A lone phenylalanine, set among three tryptophans, marks the final strand of the target, a DUF5615 domain-containing protein from Actinomycetota. The binder was a minibinder of 94 residues. All structures and binding changes described here were computed, and none was measured in the laboratory.

Target sequence: MRLILDEMHAAVIAETLRDDGHDVVAVTEMPDLRGISDENLLEYGAVAERAVVTENIGDFVAIARRWVAAETPHAGLILTNPTRFNRASLAYPGVVIVALRDLLETSPITGDSWFWWL

Starting binder sequence: GIKKFIKSLIEAAEEIKSLKPDPDDPNLFRGSEKFREVLRVIDDLFEAAEESDEEEIKKLLKKIKELLKEMSEQERKAVYMLIYYELKKLEEEQ

Computed backbone of the complex, before any changes:
Amino acid sequence: MRLILDEMHAAVIAETLRDDGHDVVAVTEMPDLRGISDENLLEYGAVAERAVVTENIGDFVAIARRWVAAETPHAGLILTNPTRFNRASLAYPGVVIVALRDLLETSPITGDSWFWWL
Amino acid sequence: GIKKFIKSLIEAAEEIKSLKPDPDDPNLFRGSEKFREVLRVIDDLFEAAEESDEEEIKKLLKKIKELLKEMSEQERKAVYMLIYYELKKLEEEQ
Repeated sequence: MRLILDEMHAAVIAETLRDDGHDVVAVTEMPDLRGISDENLLEYGAVAERAVVTENIGDFVAIARRWVAAETPHAGLILTNPTRFNRASLAYPGVVIVALRDLLETSPITGDSWFWWL
Repeated sequence: GIKKFIKSLIEAAEEIKSLKPDPDDPNLFRGSEKFREVLRVIDDLFEAAEESDEEEIKKLLKKIKELLKEMSEQERKAVYMLIYYELKKLEEEQ
């Protein structure tokens, strides 16, 4: 399972998961993707076979819903609730790292067009 | 109106004990043709609500209820998961 973090998530999440041996990148590490729209990021993920990790739940779910209706597959969408995964908390980014590591190591998701509330 | 619509769908969604997708069926959201049709009708409903077209809202709500009755339990669950968070945002904005 390969991941791309949207611009809201800290690059250290991707760095830490890569140190664990997982294929994870962040938009903030990729100058060519800076300022990328939500829909273009989902499209990038579909082509690159990377599930998008985001806290911008409403926007991404609305886009992905339209893609399902149009039979346009995406590579997966992982949704981080900002109440549970609060970026201002001292637990951040550790709480996200732990949750993603658990998913990647115990229950990786296969297929396309899936959603997962982390 | 739109407020009753939002509340009605939220109540239906909250009757589901879990809003998490099933990891054993990650392709559930690709769905049947009826599943895709209900998603399109729901998008039409959001548009009708934005235009305050009360007669179209009533028509579309009836159609959504009919489509949901004909779907599998898992497909209905997927529909509610796809719209629940957006409905909660709209309720908070009202």

Each round mutated the parent sequence, the best design up to that point. Mutations always refer to the binder.

The first round combined F29I, in the binder's first strand, with Y85H and K89W in its fourth helix. Together they were predicted to leave the binder holding the target less tightly. Neither the starting design nor the variant could be placed reliably on the target, so no contact explained the difference.

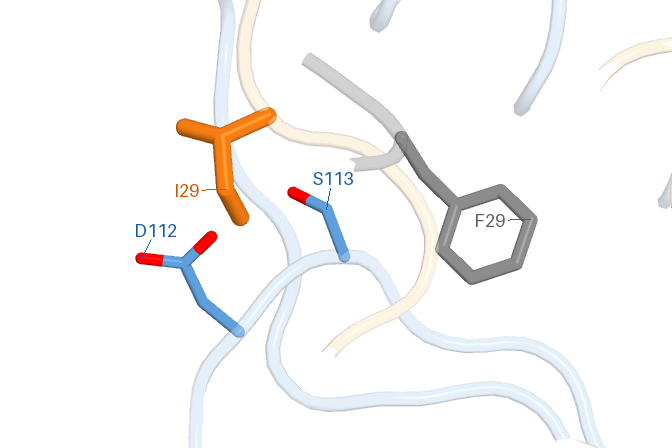
F29I near target D112 and S113, with the old binder laid onto the new pose, the old side chain gray, the new one orange and target residues blue. Only one of the repeated predictions is pictured each time, with dashes for its possible hydrogen bonds; the description keeps to bonds found in a majority of the models.

Next came N27K, R30Q and G31V, in and around the first strand. This variant was predicted to bind more strongly, and it became the parent sequence. A defined pose emerged, in which K27 lay against target W117 and paired with its backbone, Q30 hydrogen-bonded to the backbone of target T110, and V31 rested on target V68 and S113. No single mutation could be credited.

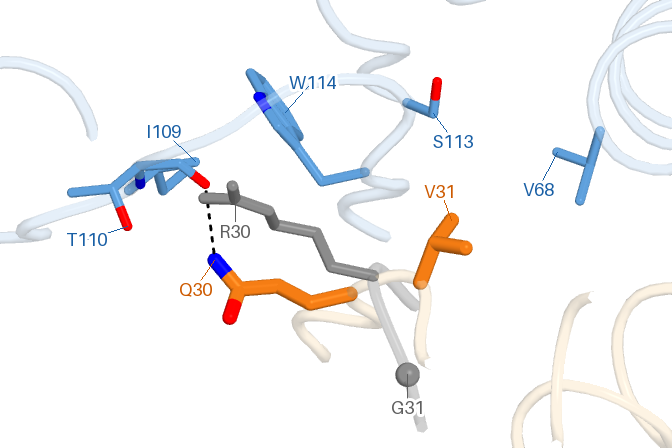
R30Q and G31V near target V68, T110 and S113, with the old binder laid onto the new pose.

L28V, in the same strand, was likely a setback and was dropped. Leucine had reached target I109, W114 and W116, whereas the shorter valine met only W116. Nearby, binder V31 traded target V68 for F115. The hydrophobic patch apparently needed a longer side chain at position 28.

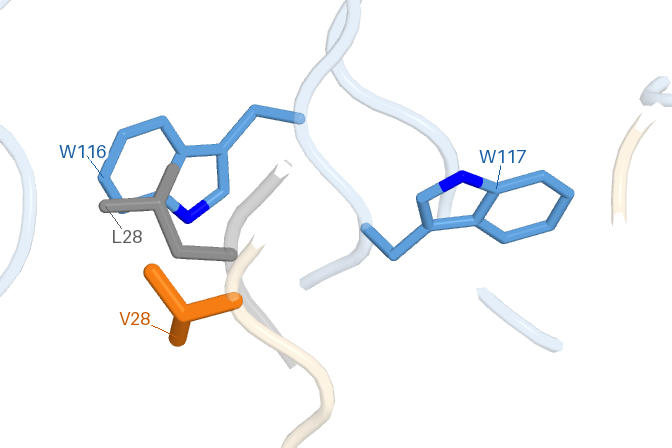
L28V near target W116 and W117, with the old binder laid onto the new pose.

With R40K, in the second helix, the binder's predicted hold on the target was about the same, and the parent sequence stood. Lysine reproduced both the contact with target A69 and the salt bridge to target E71, suggesting that either long, positive side chain could serve.

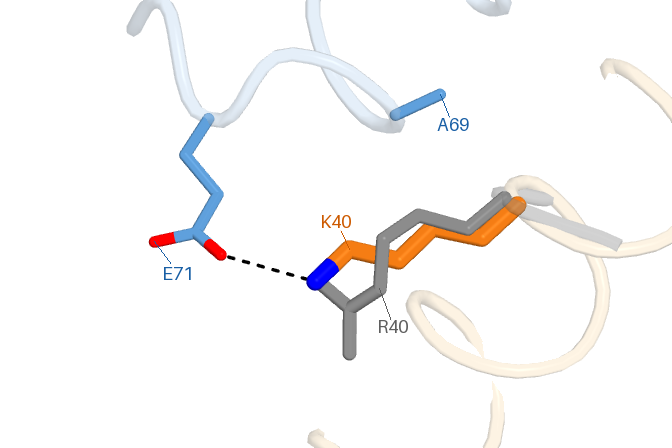
R40K beside target A69 and E71.

For the adjacent mutation, L39A, the computed change in binding was an increase, and it was kept. Leucine had pressed against target R65 and V68. Alanine touched V68 and A69, and its backbone accepted a hydrogen bond from R65, while binder F35 shifted from target F115 to V68. The smaller residue may have let the binder's helix settle more snugly against the target's.

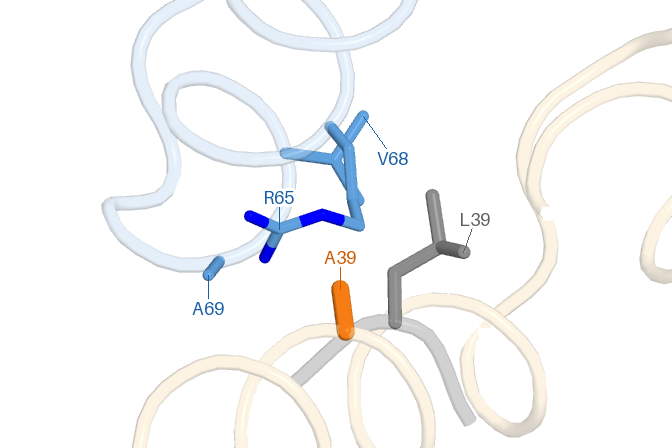
L39A beside target R65, V68 and A69.

As a result of V31Y, in the loop after the strand, predicted affinity was lost, so valine stayed. Tyrosine preserved the contacts with target V68 and S113, reached F115 and hydrogen-bonded to H74. Those gains did not explain the outcome, though the ring may have been too bulky for the space.

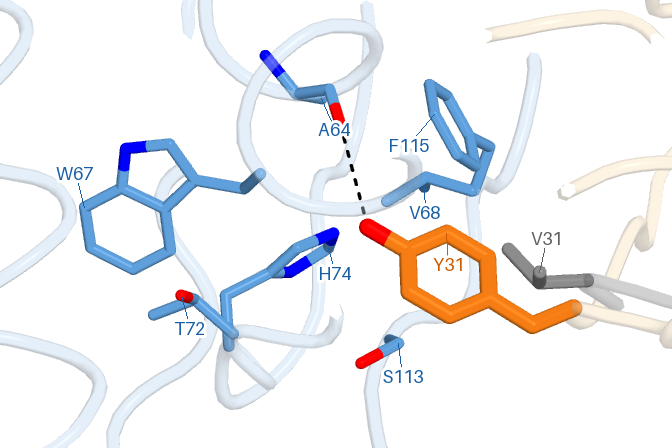
V31Y among target V68, H74, S113 and F115.

F29W in the strand and I42W in the second helix, made together, loosened the modelled binding and were discarded. Like phenylalanine, W29 paired with the backbone of target F115 and lay against that residue, and it also reached target W117. W42 met target R65, as isoleucine had. The contacts did not reveal which tryptophan was at fault.

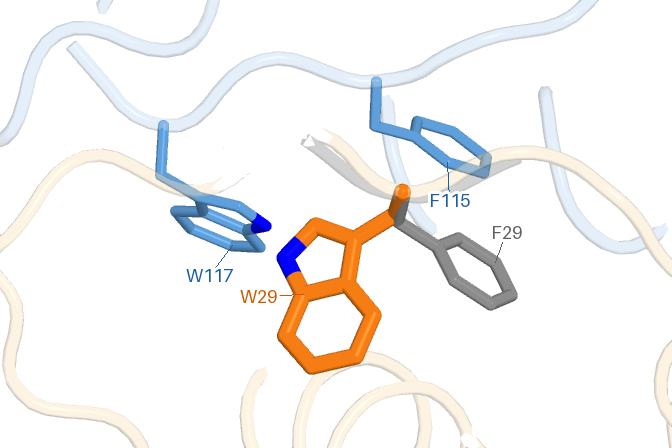
F29W beside target F115 and W117.

The R36K variant, altered in the second helix, was expected to bind about as strongly as the parent sequence, which was retained. Arginine had touched target V68 and E71 and hydrogen-bonded to the V68 backbone. Lysine kept only the V68 contact, so the other interactions seemed dispensable.

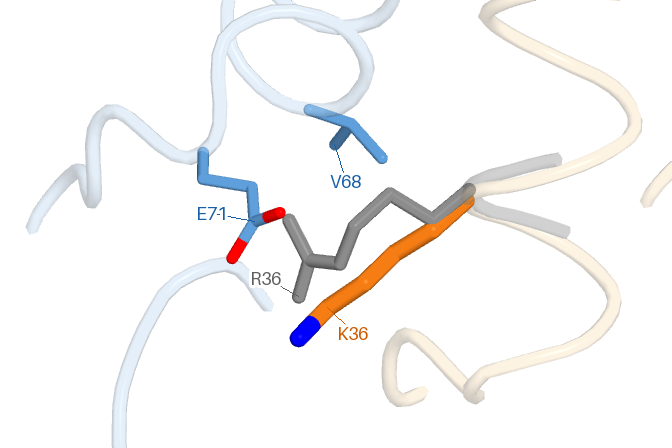
R36K beside target V68 and E71.

Pairing R36A with R40L was likely a major setback, and neither went forward. Without these arginines, which had engaged target V68, A69 and E71, the binder no longer took up a reliable pose. Since each position had tolerated lysine, positive charge near the acidic E71 was plausibly needed at one or both.

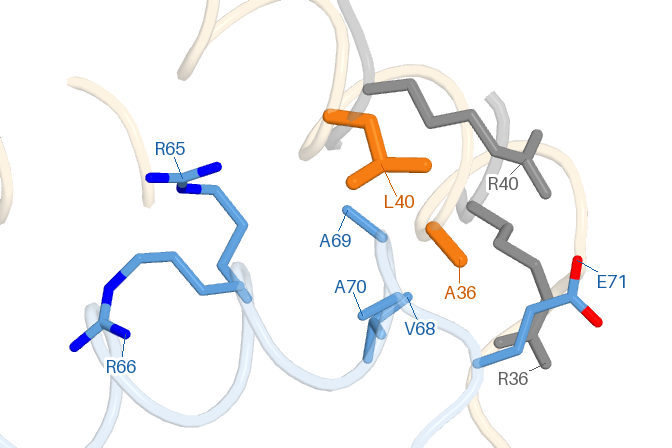
R36A and R40L near target V68, A69 and E71, with the variant laid onto the earlier design's pose.

In the variant carrying Q30L and A39L, the modelled hold on the target was weaker, and both were rejected. L30 only grazed target W114 and could not supply glutamine's hydrogen bond to the T110 backbone. Restoring L39 removed the hydrogen bond to target R65, and binder F35 lost target V68. This agreed with the earlier preference for alanine, although Q30L may also have contributed.

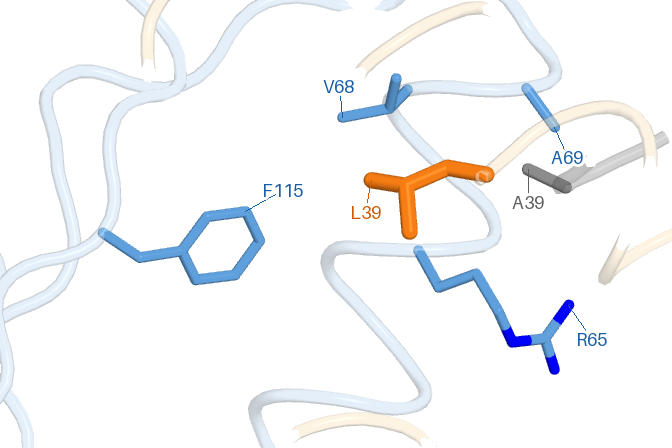
A39L beside target R65, V68, A69 and F115.

For I6L in the first helix together with L28F in the strand, the prediction was an increase in binding, and both were adopted. Position 6 made no lasting target contact before or after. F28 met the same target residues as leucine, I109, W114 and W116, and binder L82 switched from target F115 to R65. A broad ring might cover the tryptophans better, consistent with valine's poor showing, but L28F was not tested alone.

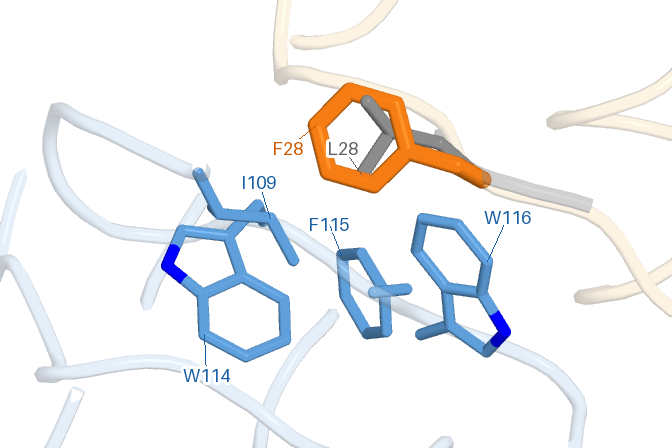
L28F among target I109, W114, F115 and W116.

V79A, in the fourth helix, cost the binder predicted affinity and was set aside. Neither residue touched the target consistently, so the interface offered no explanation. Valine may have helped support the binder's own fold.

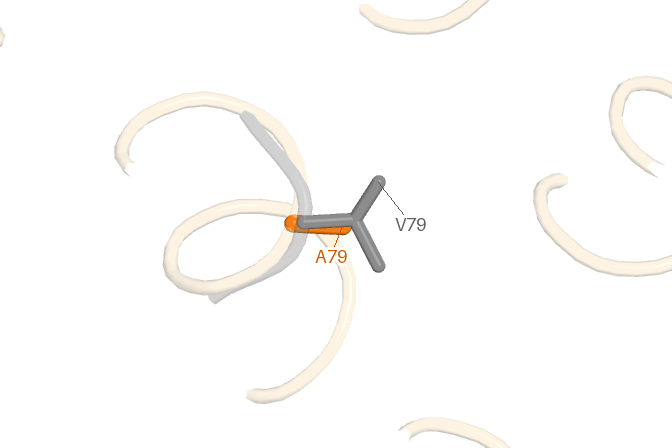
V79A, with no target residue close enough to be drawn.

F29V in the strand and L90A in the fourth helix were predicted to leave the binder attached far less tightly, and the parent sequence stood. V29 kept both the backbone pairing and the contact with target F115, though with much less surface to offer. Position 90 had no persistent target contact either way. This round alone could not separate the mutations.

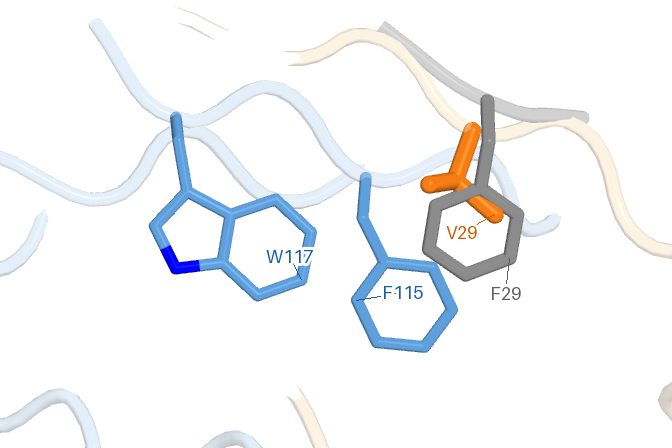
F29V beside target F115 and W117.

The variant with Y85F and K89Q, both in the fourth helix, was computed to bind much less strongly and was abandoned. F85 retained tyrosine's contact with target I57 and added W117. Q89 stayed against target G58 and D59, but a neutral hydrogen bond replaced the salt bridge to D59. Losing that charge pair was a plausible cause, though the missing tyrosine hydroxyl could also have mattered.

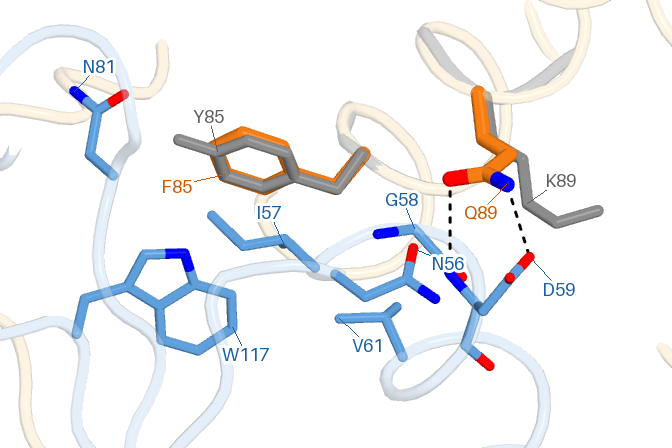
Y85F and K89Q near target I57, G58, D59 and W117.

F29V on its own was likely a severe setback, and phenylalanine remained. This time valine scarcely reached target F115, and the backbone pairing disappeared. A new hydrogen bond from the backbone of binder P23 to target N81 did not compensate. F29V was thus enough for a large predicted loss without L90A, perhaps because the ring at position 29 steadied the strand against F115.

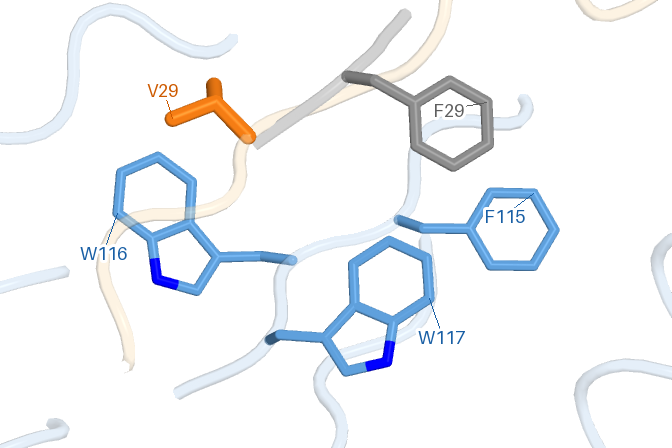
F29V beside target F115, W116 and W117.

With D43T in the second helix and A78M in the fourth, the binder's expected grip was stronger, and this became the parent sequence. T43 replaced aspartate's salt bridge to target R65 with a hydrogen bond. Alanine 78 had made no stable contact, but the long, flexible methionine reached target F115 and W117. Binder V31 also gained F115, while binder A39 lost target A69. Better coverage of the aromatic strand was an attractive explanation, but neither mutation was isolated.

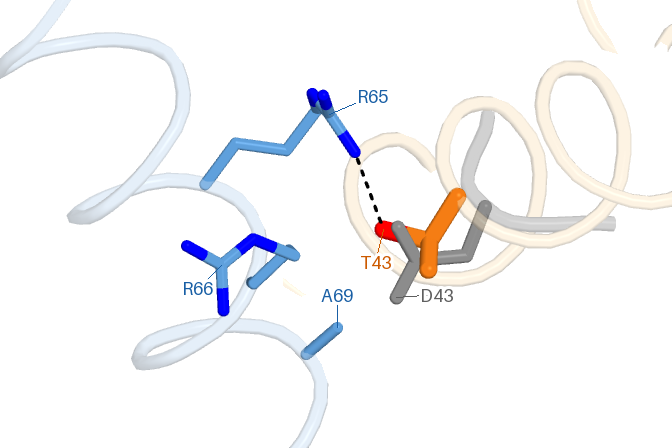
D43T beside target R65, R66 and A69.

For I42V in the second helix combined with E93M in the fourth, computed binding fell sharply, and neither was kept. V42 still touched target R65. M93 removed a negative charge near target D59, which would ordinarily help, but made no lasting contact. Binder M78 lost target F115, hinting at a shifted fit, yet the contacts did not readily account for so large a drop.

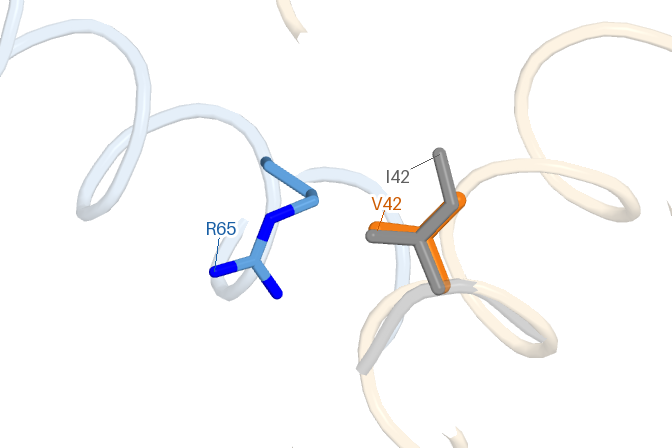
I42V beside target R65.

Following F29W and M78V, predicted affinity declined, and both were discarded. W29 maintained the backbone pairing and contact with target F115. The shorter V78 no longer reached target F115 or W117, and binder V31 lost F115 as binder F35 gained it. This fitted a need for length at position 78, but F29W had now appeared in two unfavorable pairs and could have shared the blame.

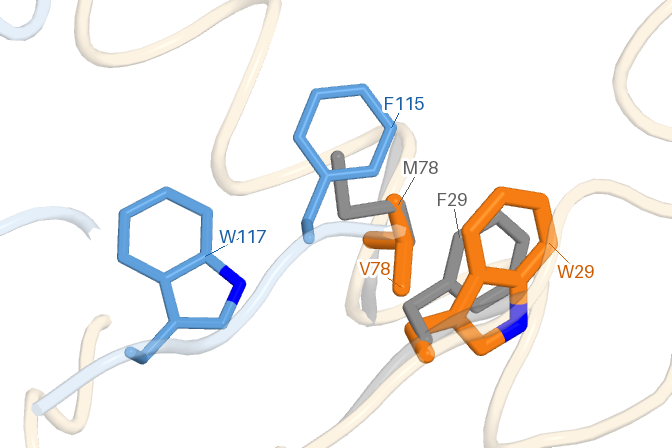
F29W and M78V near target F115 and W117.

K17Y, in the first helix, was predicted to tighten binding, and it was adopted. Neither lysine nor tyrosine made sustained contact with the target. However, binder P23 came to rest against target R84, and binder K27 gained a hydrogen bond to the backbone of target W117. The effect may have been indirect, through the positioning of the loop ahead of the strand.

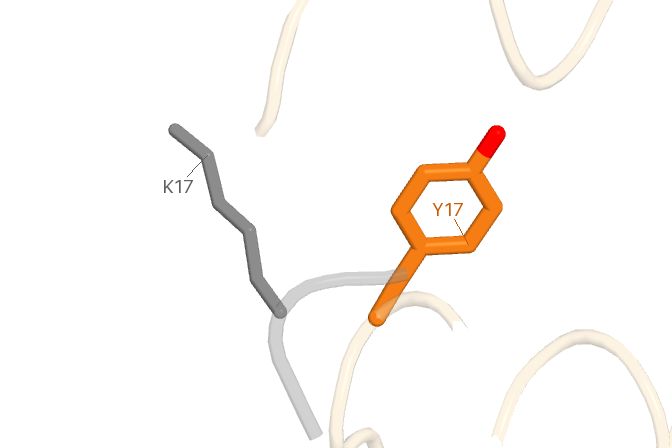
K17Y, with no target residue near enough to be shown.

This variant was the best design overall, with a confidently modelled interface and far better predicted binding than the start. It carried I6L, K17Y, N27K, L28F, R30Q, G31V, L39A, D43T and A78M.

Final binder sequence: GIKKFLKSLIEAAEEIYSLKPDPDDPKFFQVSEKFREVARVITDLFEAAEESDEEEIKKLLKKIKELLKEMSEQERKMVYMLIYYELKKLEEEQ

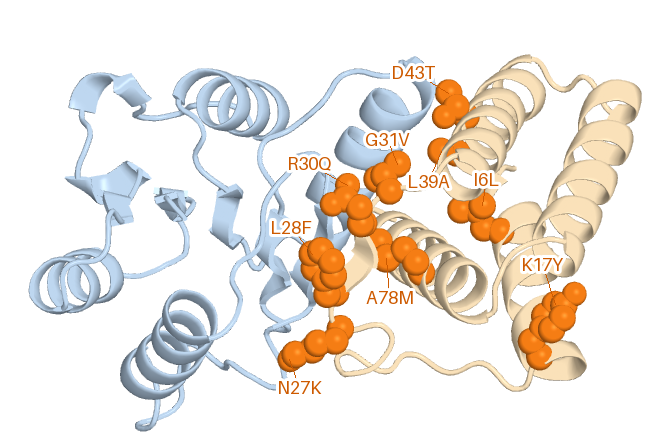
The final complex, with the target pale blue, the binder pale orange and side chains that differ from the start shown as orange spheres.

Against this target, the predictions favored a binder strand that paired with the backbone of target F115 and W117 and covered the surrounding aromatic side chains. The best design used phenylalanine at position 28 against target I109, W114 and W116, and another at 29 against F115. Valine was disfavored at both positions, especially 29. A compact valine at 31 fared better than tyrosine. Glutamine at 30, which ended up hydrogen-bonded to the backbone of target D112, and a long methionine at 78 also featured, though neither was tested alone.

Along the target's helix, the predictions favored alanine over leucine at binder position 39, and arginine or lysine at 36 and 40 near target E71. Target R65 was surrounded by binder I42, F46 and L82, with a hydrogen bond from T43 and a salt bridge from E86. Binder Y85 and K89 covered target I57 and D59. The paired changes most strongly disfavored were R36A with R40L, Y85F with K89Q, and I42V with E93M. Finally, binder positions 17 and 79 affected predicted binding without steadily touching the target, so the scaffold deserved as much care as the contact surface.